# Minibinder design against FliW

The target was flagellar assembly factor FliW from Solirubrobacteraceae.

Target sequence: MSVTLNSPRFGVVEIEDDGVIEFPLGLIGIEGTRYALIGQDDSAFAWLHSLDDPSFALPVMNPWTVFVDYEVEISDSEAARVGLTEADTTSVYVTVRATERQEDCSVNLRAPILVTEDRRGYQVINEFDSAPLRAPLFPQNTSQQAETAQSAA

Starting binder sequence: SLPFIRRLVRFVLKAFRIRKKGEKLTEKEIEKVAKEVAKMLMKELGVDDPELEEFFYEEMKKTLRNLQSMTPEERRIKLYKVVEELEKIGRR

In silico complex, binder last:
Amino acid sequence: MSVTLNSPRFGVVEIEDDGVIEFPLGLIGIEGTRYALIGQDDSAFAWLHSLDDPSFALPVMNPWTVFVDYEVEISDSEAARVGLTEADTTSVYVTVRATERQEDCSVNLRAPILVTEDRRGYQVINEFDSAPLRAPLFPQNTSQQAETAQSAA
Amino acid sequence: SLPFIRRLVRFVLKAFRIRKKGEKLTEKEIEKVAKEVAKMLMKELGVDDPELEEFFYEEMKKTLRNLQSMTPEERRIKLYKVVEELEKIGRR
Repeated sequence: MSVTLNSPRFGVVEIEDDGVIEFPLGLIGIEGTRYALIGQDDSAFAWLHSLDDPSFALPVMNPWTVFVDYEVEISDSEAARVGLTEADTTSVYVTVRATERQEDCSVNLRAPILVTEDRRGYQVINEFDSAPLRAPLFPQNTSQQAETAQSAA
Repeated sequence: SLPFIRRLVRFVLKAFRIRKKGEKLTEKEIEKVAKEVAKMLMKELGVDDPELEEFFYEEMKKTLRNLQSMTPEERRIKLYKVVEELEKIGRR
């Protein structure tokens, strides 16, 4: 069985049942509990798209693609709620804050999104001391042309 | 080789990515990770030497215990040094 999403961003998309992520507590400040991850082949980013509100999607990414030393520590109560008994089966995503200038984009390392193997999602508070709300995604630009050439891989 | 060292280091660091605050790796987790590391090293070296595999296993268990008191950056740096040294020992 599948869910049909009519997205302003993606048009009509069919989401298989195993592609639905249930957020029992929703995302912080957002109504709705059903989401899907929609990725693009050439992008480090994916979209965490609401299945309850067709106009709502958040860009997310795997934090280890940029922040190799990132770690997540959660409270006992959150760990129990998530069912965190084996950390290696839990996926982690961080929301991306896009701004008018690409070099000013940042990610939220303080409130990561955990997705369990059985497709439940939770936005948690990372209690690791240095987890910033806005971690810069790109090196700061001292010259726009030089930084553009530097970021080409 | 450096690509193998990177892969092995990344494998080990996954054990530290998500934890309850204040919780250390259990002995079972340490044994599981160390056993897999020893297997990966033996496969890369292409040798069948149980004493060498046991040596890798024991050294990695000690390393994992020591890593727990370090910052994430310190863990990564230390782990590269240890894995590189183990590979060198195994090639002799």

All structures and binding effects described here were computed, and none was measured.

## Trial 1: F16L+I18V+K20D+E73K

With the starting design as the current lead, predicted affinity fell sharply following F16L+I18V+K20D+E73K, and the variant could not be placed reliably. In the binder's first strand, Ile18 had packed against target Leu84, Thr90 and Val92, and Lys20 against Asp76 and Ala79. Binder Phe16 and Glu73 had only grazed the target. Valine may have underfilled the hydrophobic patch, and aspartate may have repelled target Asp76, but neither mutation was tested alone.

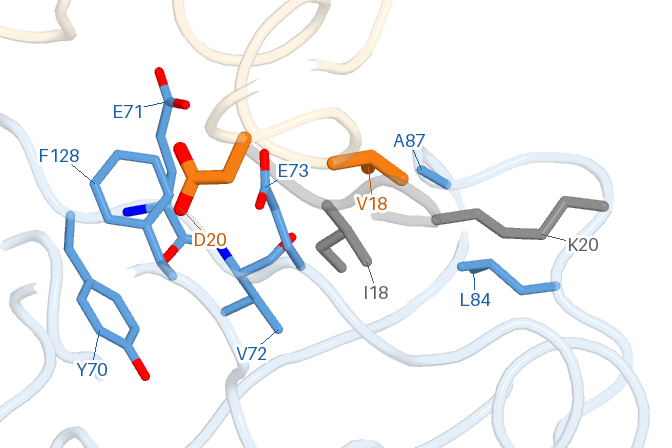
I18V and K20D overlaid on the earlier pose near target Val72, Leu84 and Ala87, with old side chains gray, new ones orange and target residues blue. Throughout, dashed lines are the polar contacts of just the one model drawn; some don't hold up in repeat predictions, and the text doesn't count them.

## Trial 2: R17K

The affinity predicted for R17K trailed that of the current lead. Binder Arg17, at the end of the first helix, packed on target Trp64 and formed a backbone hydrogen bond with Val72. Lysine kept both, so the contacts did not explain the loss. Arginine's flat guanidinium group may suit the tryptophan ring better than a compact amine does.

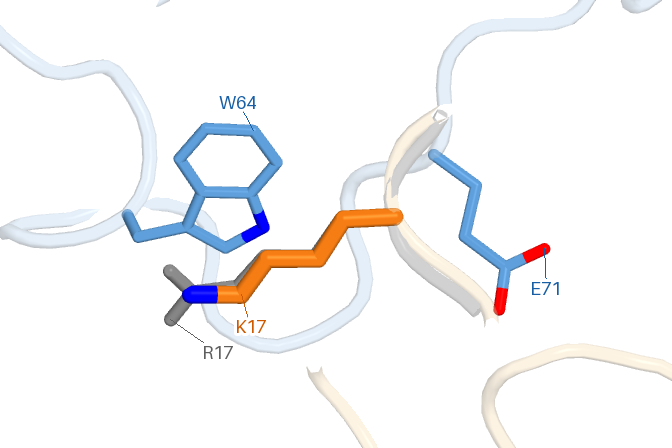
R17K beside target Trp64 and Glu71.

## Trial 3: F16K+R17I+R19M+R76V

In the F16K+R17I+R19M+R76V variant, the binder's modelled hold on the target was much weaker, with no dependable pose. Three binder arginines went at once: Arg17 on target Trp64, Arg19 with its backbone bonded to Val72 and Ile74, and Arg76, which reached from the fourth helix to pack on Val68 and form a salt bridge with Asp69. The lysine at peripheral position 16 evidently did not compensate. Losing positive charge opposite an acidic surface was a plausible cause.

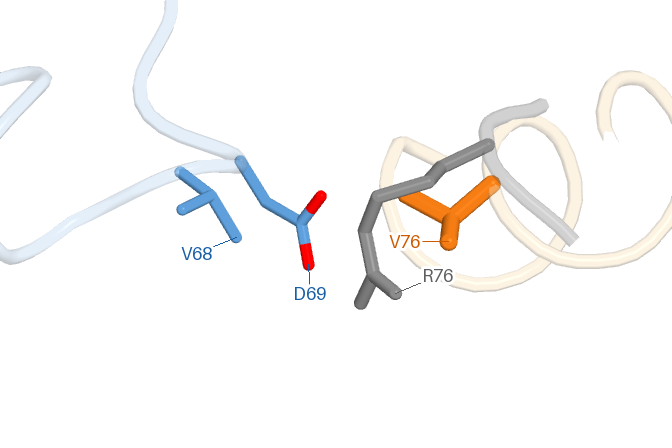
R76V overlaid on the earlier pose near target Val68 and Asp69.

## Trial 4: E29Q

Predicted affinity increased following E29Q, and this variant became the current lead. Binder Glu29, in the second helix, had no persistent contact, whereas glutamine brushed target Thr85. Binder Lys21 also gained packing against target Glu73. The new contacts were modest, so the benefit may have come from removing a negative charge while keeping a polar side chain of similar size.

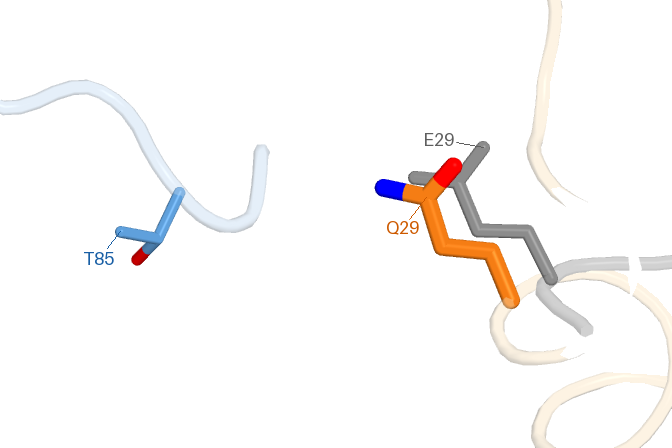
E29Q near target Thr85.

## Trial 5: K20E

The computed affinity of K20E fell short of the current lead's. Like lysine, glutamate at binder position 20 packed against target Asp76 and Ala79, but it brought its negative charge close to that of Asp76. With the packing partners unchanged, repulsion was the likeliest explanation.

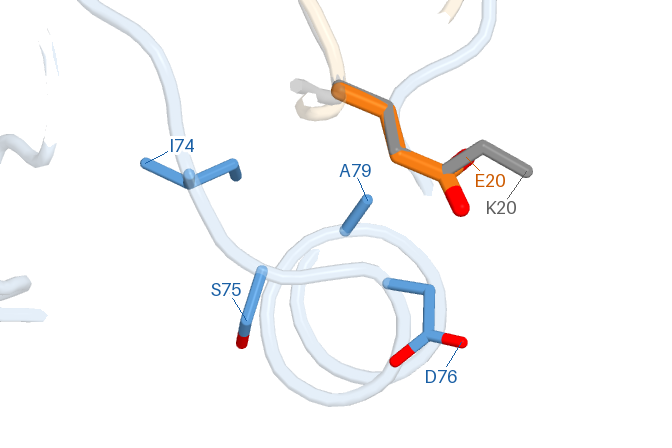
K20E among target Ile74, Ser75, Asp76 and Ala79.

## Trial 6: R6I+A15V+K21L+R75M

The R6I+A15V+K21L+R75M variant was predicted to hold the target far more weakly, and its position was uncertain. Binder Lys21, in the loop after the first strand, had formed a salt bridge with target Glu127, and Arg75 in the fourth helix had formed one with Glu71. Leucine and methionine could supply neither. Binder Arg6 had no regular contact and Ala15 only skimmed target Ala87, making the charged pairs the more likely source of the loss.

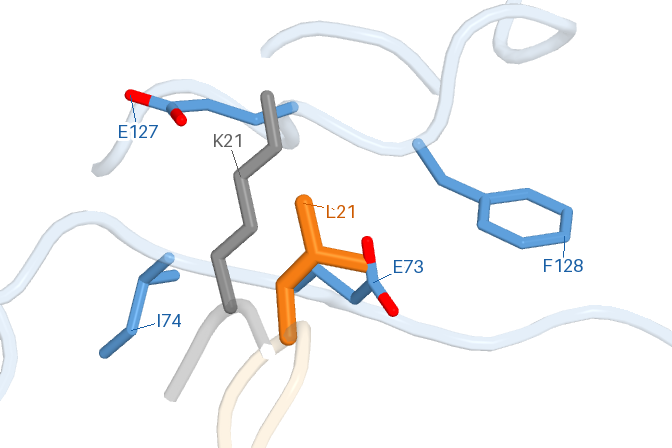
K21L overlaid on the earlier pose near target Glu73, Ile74 and Glu127.

## Trial 7: F16Y+R19N+R75T

Relative to the current lead, computed affinity dropped steeply following F16Y+R19N+R75T, and no trustworthy complex emerged. In the lead, binder Arg19 formed salt bridges with target Glu71 and Glu73, while Arg75 also paired with Glu71. Short, neutral replacements removed both of these partners for Glu71. That probably mattered more than adding a hydroxyl to binder Phe16 at the edge of the interface.

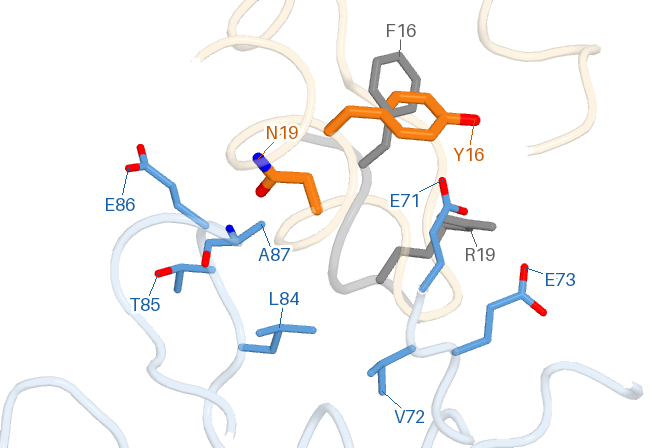
R19N and F16Y overlaid on the earlier pose near target Glu71, Val72 and Glu73.

## Trial 8: R6D+K14L+R19Q

The affinity expected from R6D+K14L+R19Q lay far below the current lead's, again without a reliable pose. Glutamine at binder position 19 could donate hydrogen bonds but lacked the charge to bridge target Glu71 and Glu73. Binder Arg6 and Lys14, both in the first helix, had little or no contact, yet replacing them also made the binder more negative. Local and overall charge effects could not be separated.

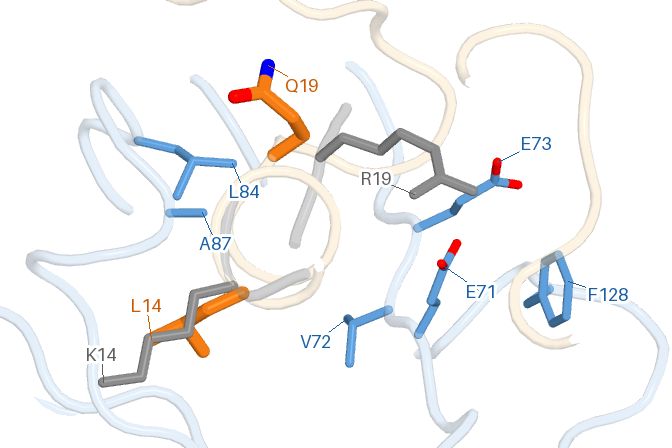
R19Q and K14L overlaid on the earlier pose near target Glu71, Glu73 and Ala87.

## Trial 9: T26S+A38G+E73L

In the T26S+A38G+E73L variant, the binder's predicted hold was stronger, and all three mutations were carried forward. Binder positions 26, in a loop, and 38, in the second helix, made no lasting contact before or after. Leucine at binder position 73 grazed target Asp69 as glutamate had, but without a like charge. Elsewhere, binder Lys32 gained a salt bridge with target Asp88. Both electrostatic changes could have helped, though no single mutation could be credited.

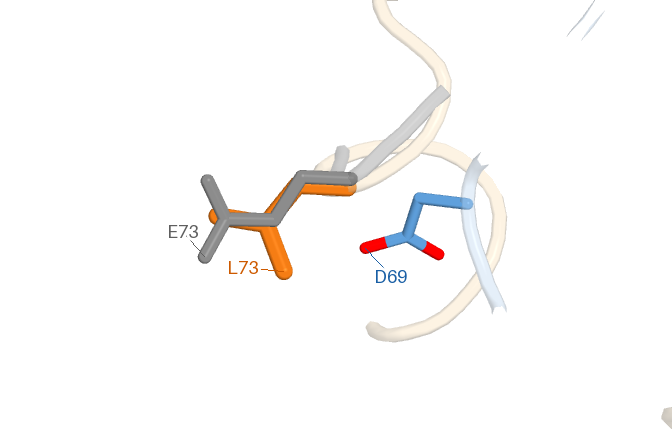
E73L near target Asp69.

## Trial 10: R17Y+K21D+L73Y

Modelled affinity decreased greatly following R17Y+K21D+L73Y, leaving the binding mode unresolved. Aspartate at binder position 21 put an acid where lysine had paired with target Glu127 and packed on Glu73, which probably exchanged attraction for repulsion. Tyrosines replaced binder Arg17, on target Trp64, and Leu73, at the fringe near Asp69. Any benefit from aromatic packing was hidden in the combined result.

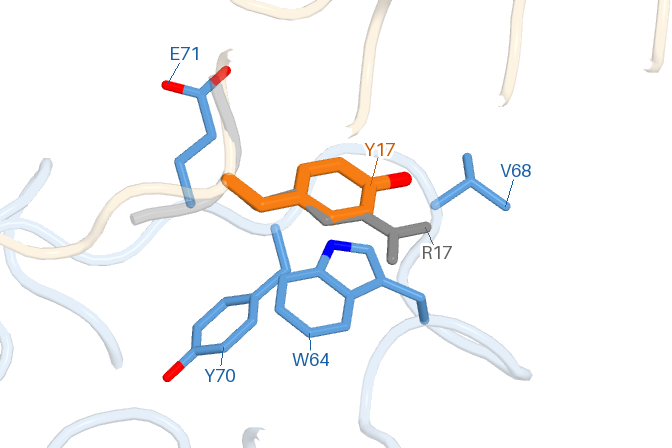
R17Y overlaid on the earlier pose near target Trp64, Val68 and Tyr70.

## Trial 11: K21T

K21T gave a lower predicted affinity than the current lead. Threonine kept the packing on target Glu73 and the backbone bond to Ile74, and added another hydrogen bond to the Ile74 backbone. However, both the packing and the salt bridge with Glu127 disappeared. Binder Arg19 also stopped packing on target Glu73, and Lys32 lost a salt bridge with Glu86. The extra hydrogen bond apparently could not replace lysine's reach and charge.

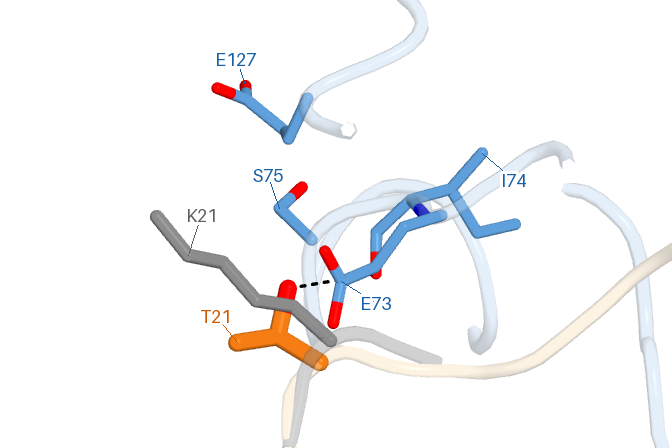
K21T among target Glu73, Ile74, Ser75 and Glu127.

## Trial 12: R17M+K20R+L73A+R76L

With R17M+K20R+L73A+R76L, the computed hold on the target was much weaker, and no pose was convincing. Methionine removed the guanidinium group beside target Trp64, and leucine at binder position 76 could not maintain the salt bridge with Asp69. K20R preserved the charge near target Asp76, while L73A trimmed a marginal contact. The two lost arginines were the main suspects.

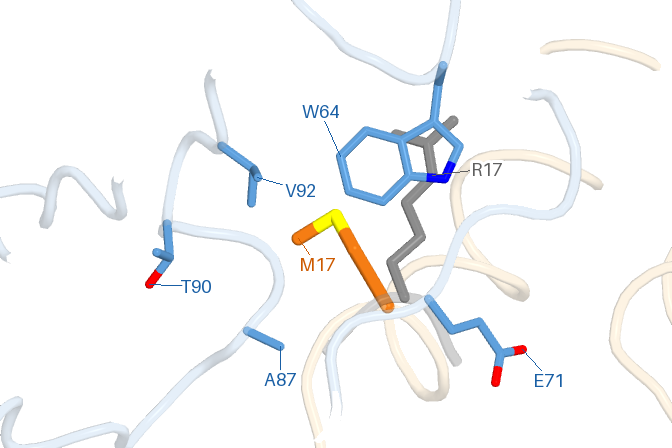
R17M with target Trp64, Glu71, Ala87, Thr90 and Val92.

## Trial 13: R17E+I18V+R19K+P72S

Predicted affinity declined severely following R17E+I18V+R19K+P72S, and the variant lacked a well-defined placement. The mutations reversed the charge at binder position 17, shortened Ile18 against its largely hydrophobic partners, and swapped the two-glutamate contact of Arg19 onto a smaller charged group. Serine also replaced Pro72, whose ring had packed from the fourth helix against target Asp69, Glu71 and Phe128. With so much of the interface altered, the result said little about any one substitution.

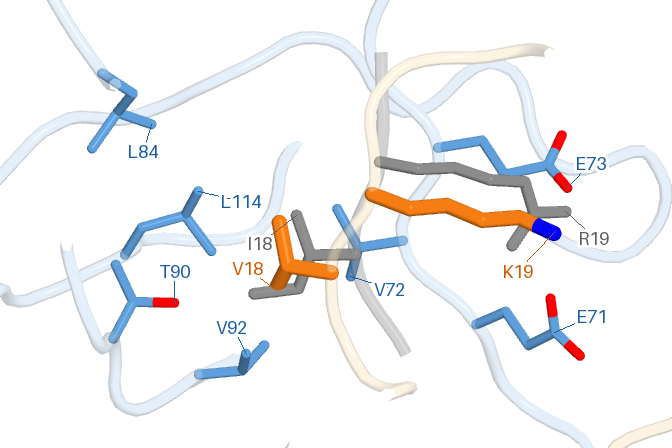
R19K and I18V near target Glu71, Glu73, Leu84 and Val92.

## Trial 14: A15D+R17Y+I18D

The modelled affinity of A15D+R17Y+I18D lagged far behind the current lead's, with no credible pose. In the lead, binder Ile18 lay against target Val72, Leu84, Ala87, Thr90 and Val92. An aspartate there would have to shed water with no positive partner among those residues, probably at a high cost. A15D added another acid near target Ala87, and R17Y again removed the arginine on Trp64.

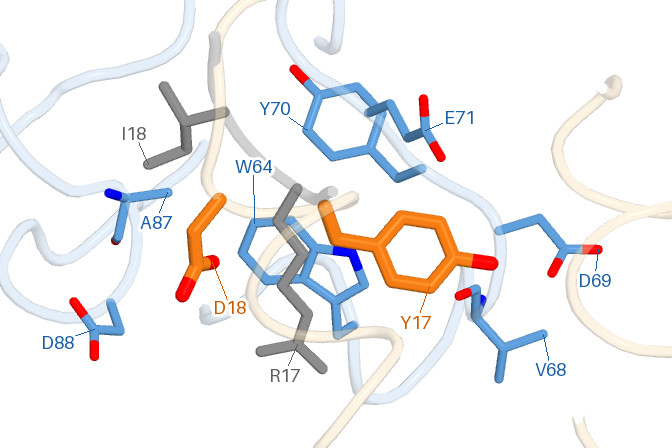
I18D and R17Y overlaid on the earlier pose near target Trp64, Glu71 and Ala87.

## Trial 15: K14Y+K20I+L73H+R76Y

In the K14Y+K20I+L73H+R76Y variant, the binder's expected hold was weaker despite several new contacts. Binder Tyr14 packed on target Asp88, His73 hydrogen-bonded to Asp69, and Arg17 gained hydrogen bonds to the backbone of Ala87 and Thr90. Ile20 retained lysine's packing partners. Tyr76 packed on target Val68 and Asp69 but gave up the salt bridge.

Binder Arg19 also lost its salt bridge with target Glu71 and its packing on Glu73, Ile18 lost contact with Val72, and binder Glu23 came close to target Asp76. The additions seemed insufficient to offset three lost positive charges and a disturbed strand.

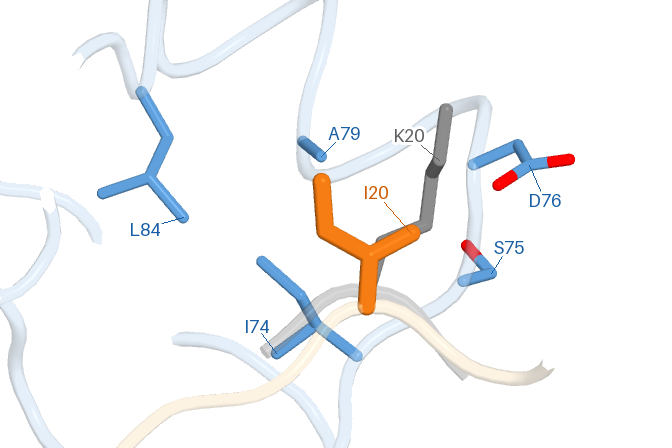
K20I near target Ile74, Asp76 and Ala79.

## Trial 16: R6N+I18L+D48E+L86Y

Computed affinity rose following R6N+I18L+D48E+L86Y, making this variant the current lead. Of the four binder positions, only 18 made sustained contact with the target. Leucine kept the packing on target Val72, Leu84 and Thr90 and traded Ala87 and Val92 for Leu114, while binder Lys32 lost its salt bridge with Glu86. Leucine's different branching may have fitted the hydrophobic patch better, but indirect contributions from the other three mutations could not be excluded.

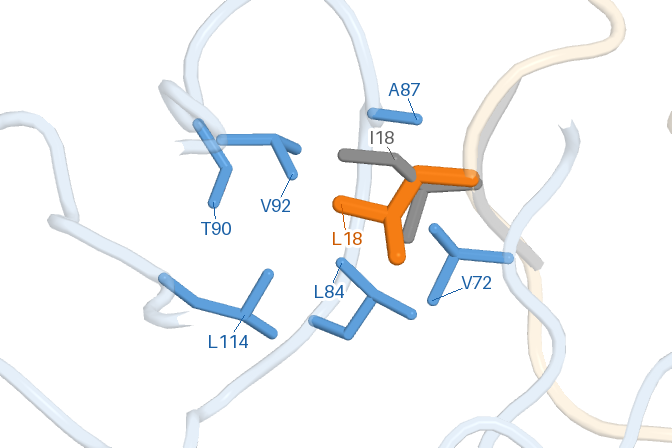
I18L among target Val72, Leu84, Thr90 and Leu114.

## Trial 17: K20P+K21L+R75K+R76P

The affinity predicted for K20P+K21L+R75K+R76P was far lower than the current lead's, and the complex could not be modelled with confidence. Proline lacks a backbone amide hydrogen and could have distorted both the binder's strand at position 20 and its helix at position 76. The mutations also removed the charges that had paired with target Glu127 and Asp69, although R75K kept a positive group for Glu71. Either backbone strain or lost charge could have accounted for the result.

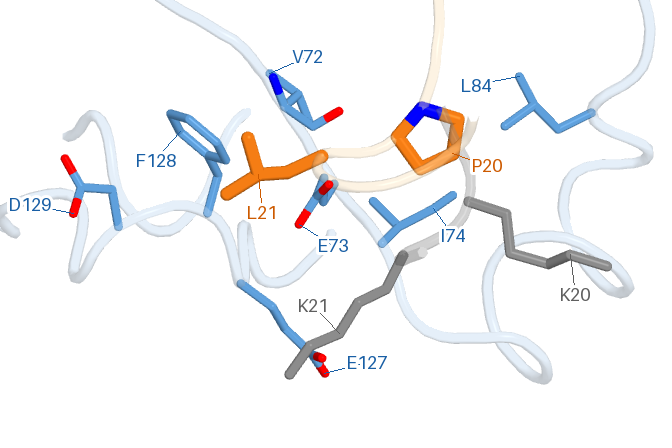
K21L and K20P overlaid on the earlier pose near target Glu73, Ile74 and Glu127.

## Final design

The best design came from trial 16 and carried R6N+I18L+T26S+E29Q+A38G+D48E+E73L+L86Y. It was predicted to bind far better than the starting design, with a confidently modelled interface.

Final binder sequence: SLPFINRLVRFVLKAFRLRKKGEKLSEKQIEKVAKEVGKMLMKELGVEDPELEEFFYEEMKKTLRNLQSMTPLERRIKLYKVVEEYEKIGRR

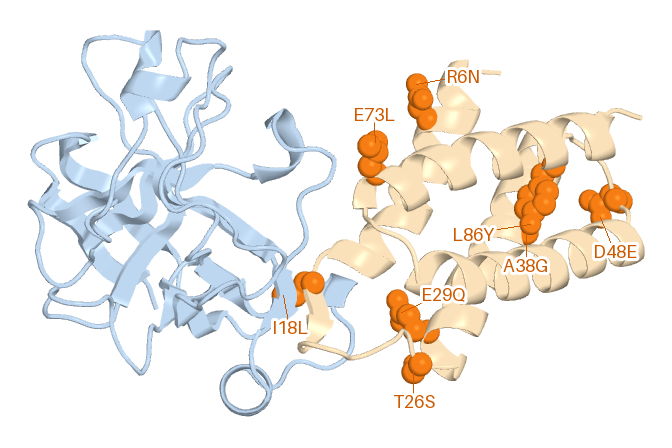
The final complex, with the target pale blue, the binder pale orange and side chains that differ from the start as orange spheres.

## What the predictions favored

The predictions favored a binder whose residues 17 to 21 made backbone hydrogen bonds with target Val72 and Ile74. Within that segment, position 18 suited a sizeable aliphatic side chain, with leucine in the best design packing on target Val72, Leu84, Thr90 and Leu114.

Around it, long positive side chains were favored: binder Arg17 on target Trp64, Arg19 between Glu71 and Glu73, Lys20 beside Asp76, and Lys21 paired with Glu127. Single mutations supported the choices at 17, 20 and 21, where even lysine was a poorer substitute for Arg17. The fourth helix completed the interface, with Pro72 against target Phe128, Arg75 paired with Glu71 and Arg76 with Asp69. Evidence for these three and for Arg19 came only from contacts and combined mutations.

The predictions argued against acids facing the target's acidic residues, against trading salt bridges for neutral contacts and, less directly, against small or charged residues at position 18 and new prolines in the contacting strand or helix. Gains in predicted affinity came from variants that preserved the basic interface residues while removing peripheral acids, as at binder positions 29 and 73, or reshaping the hydrophobic contact.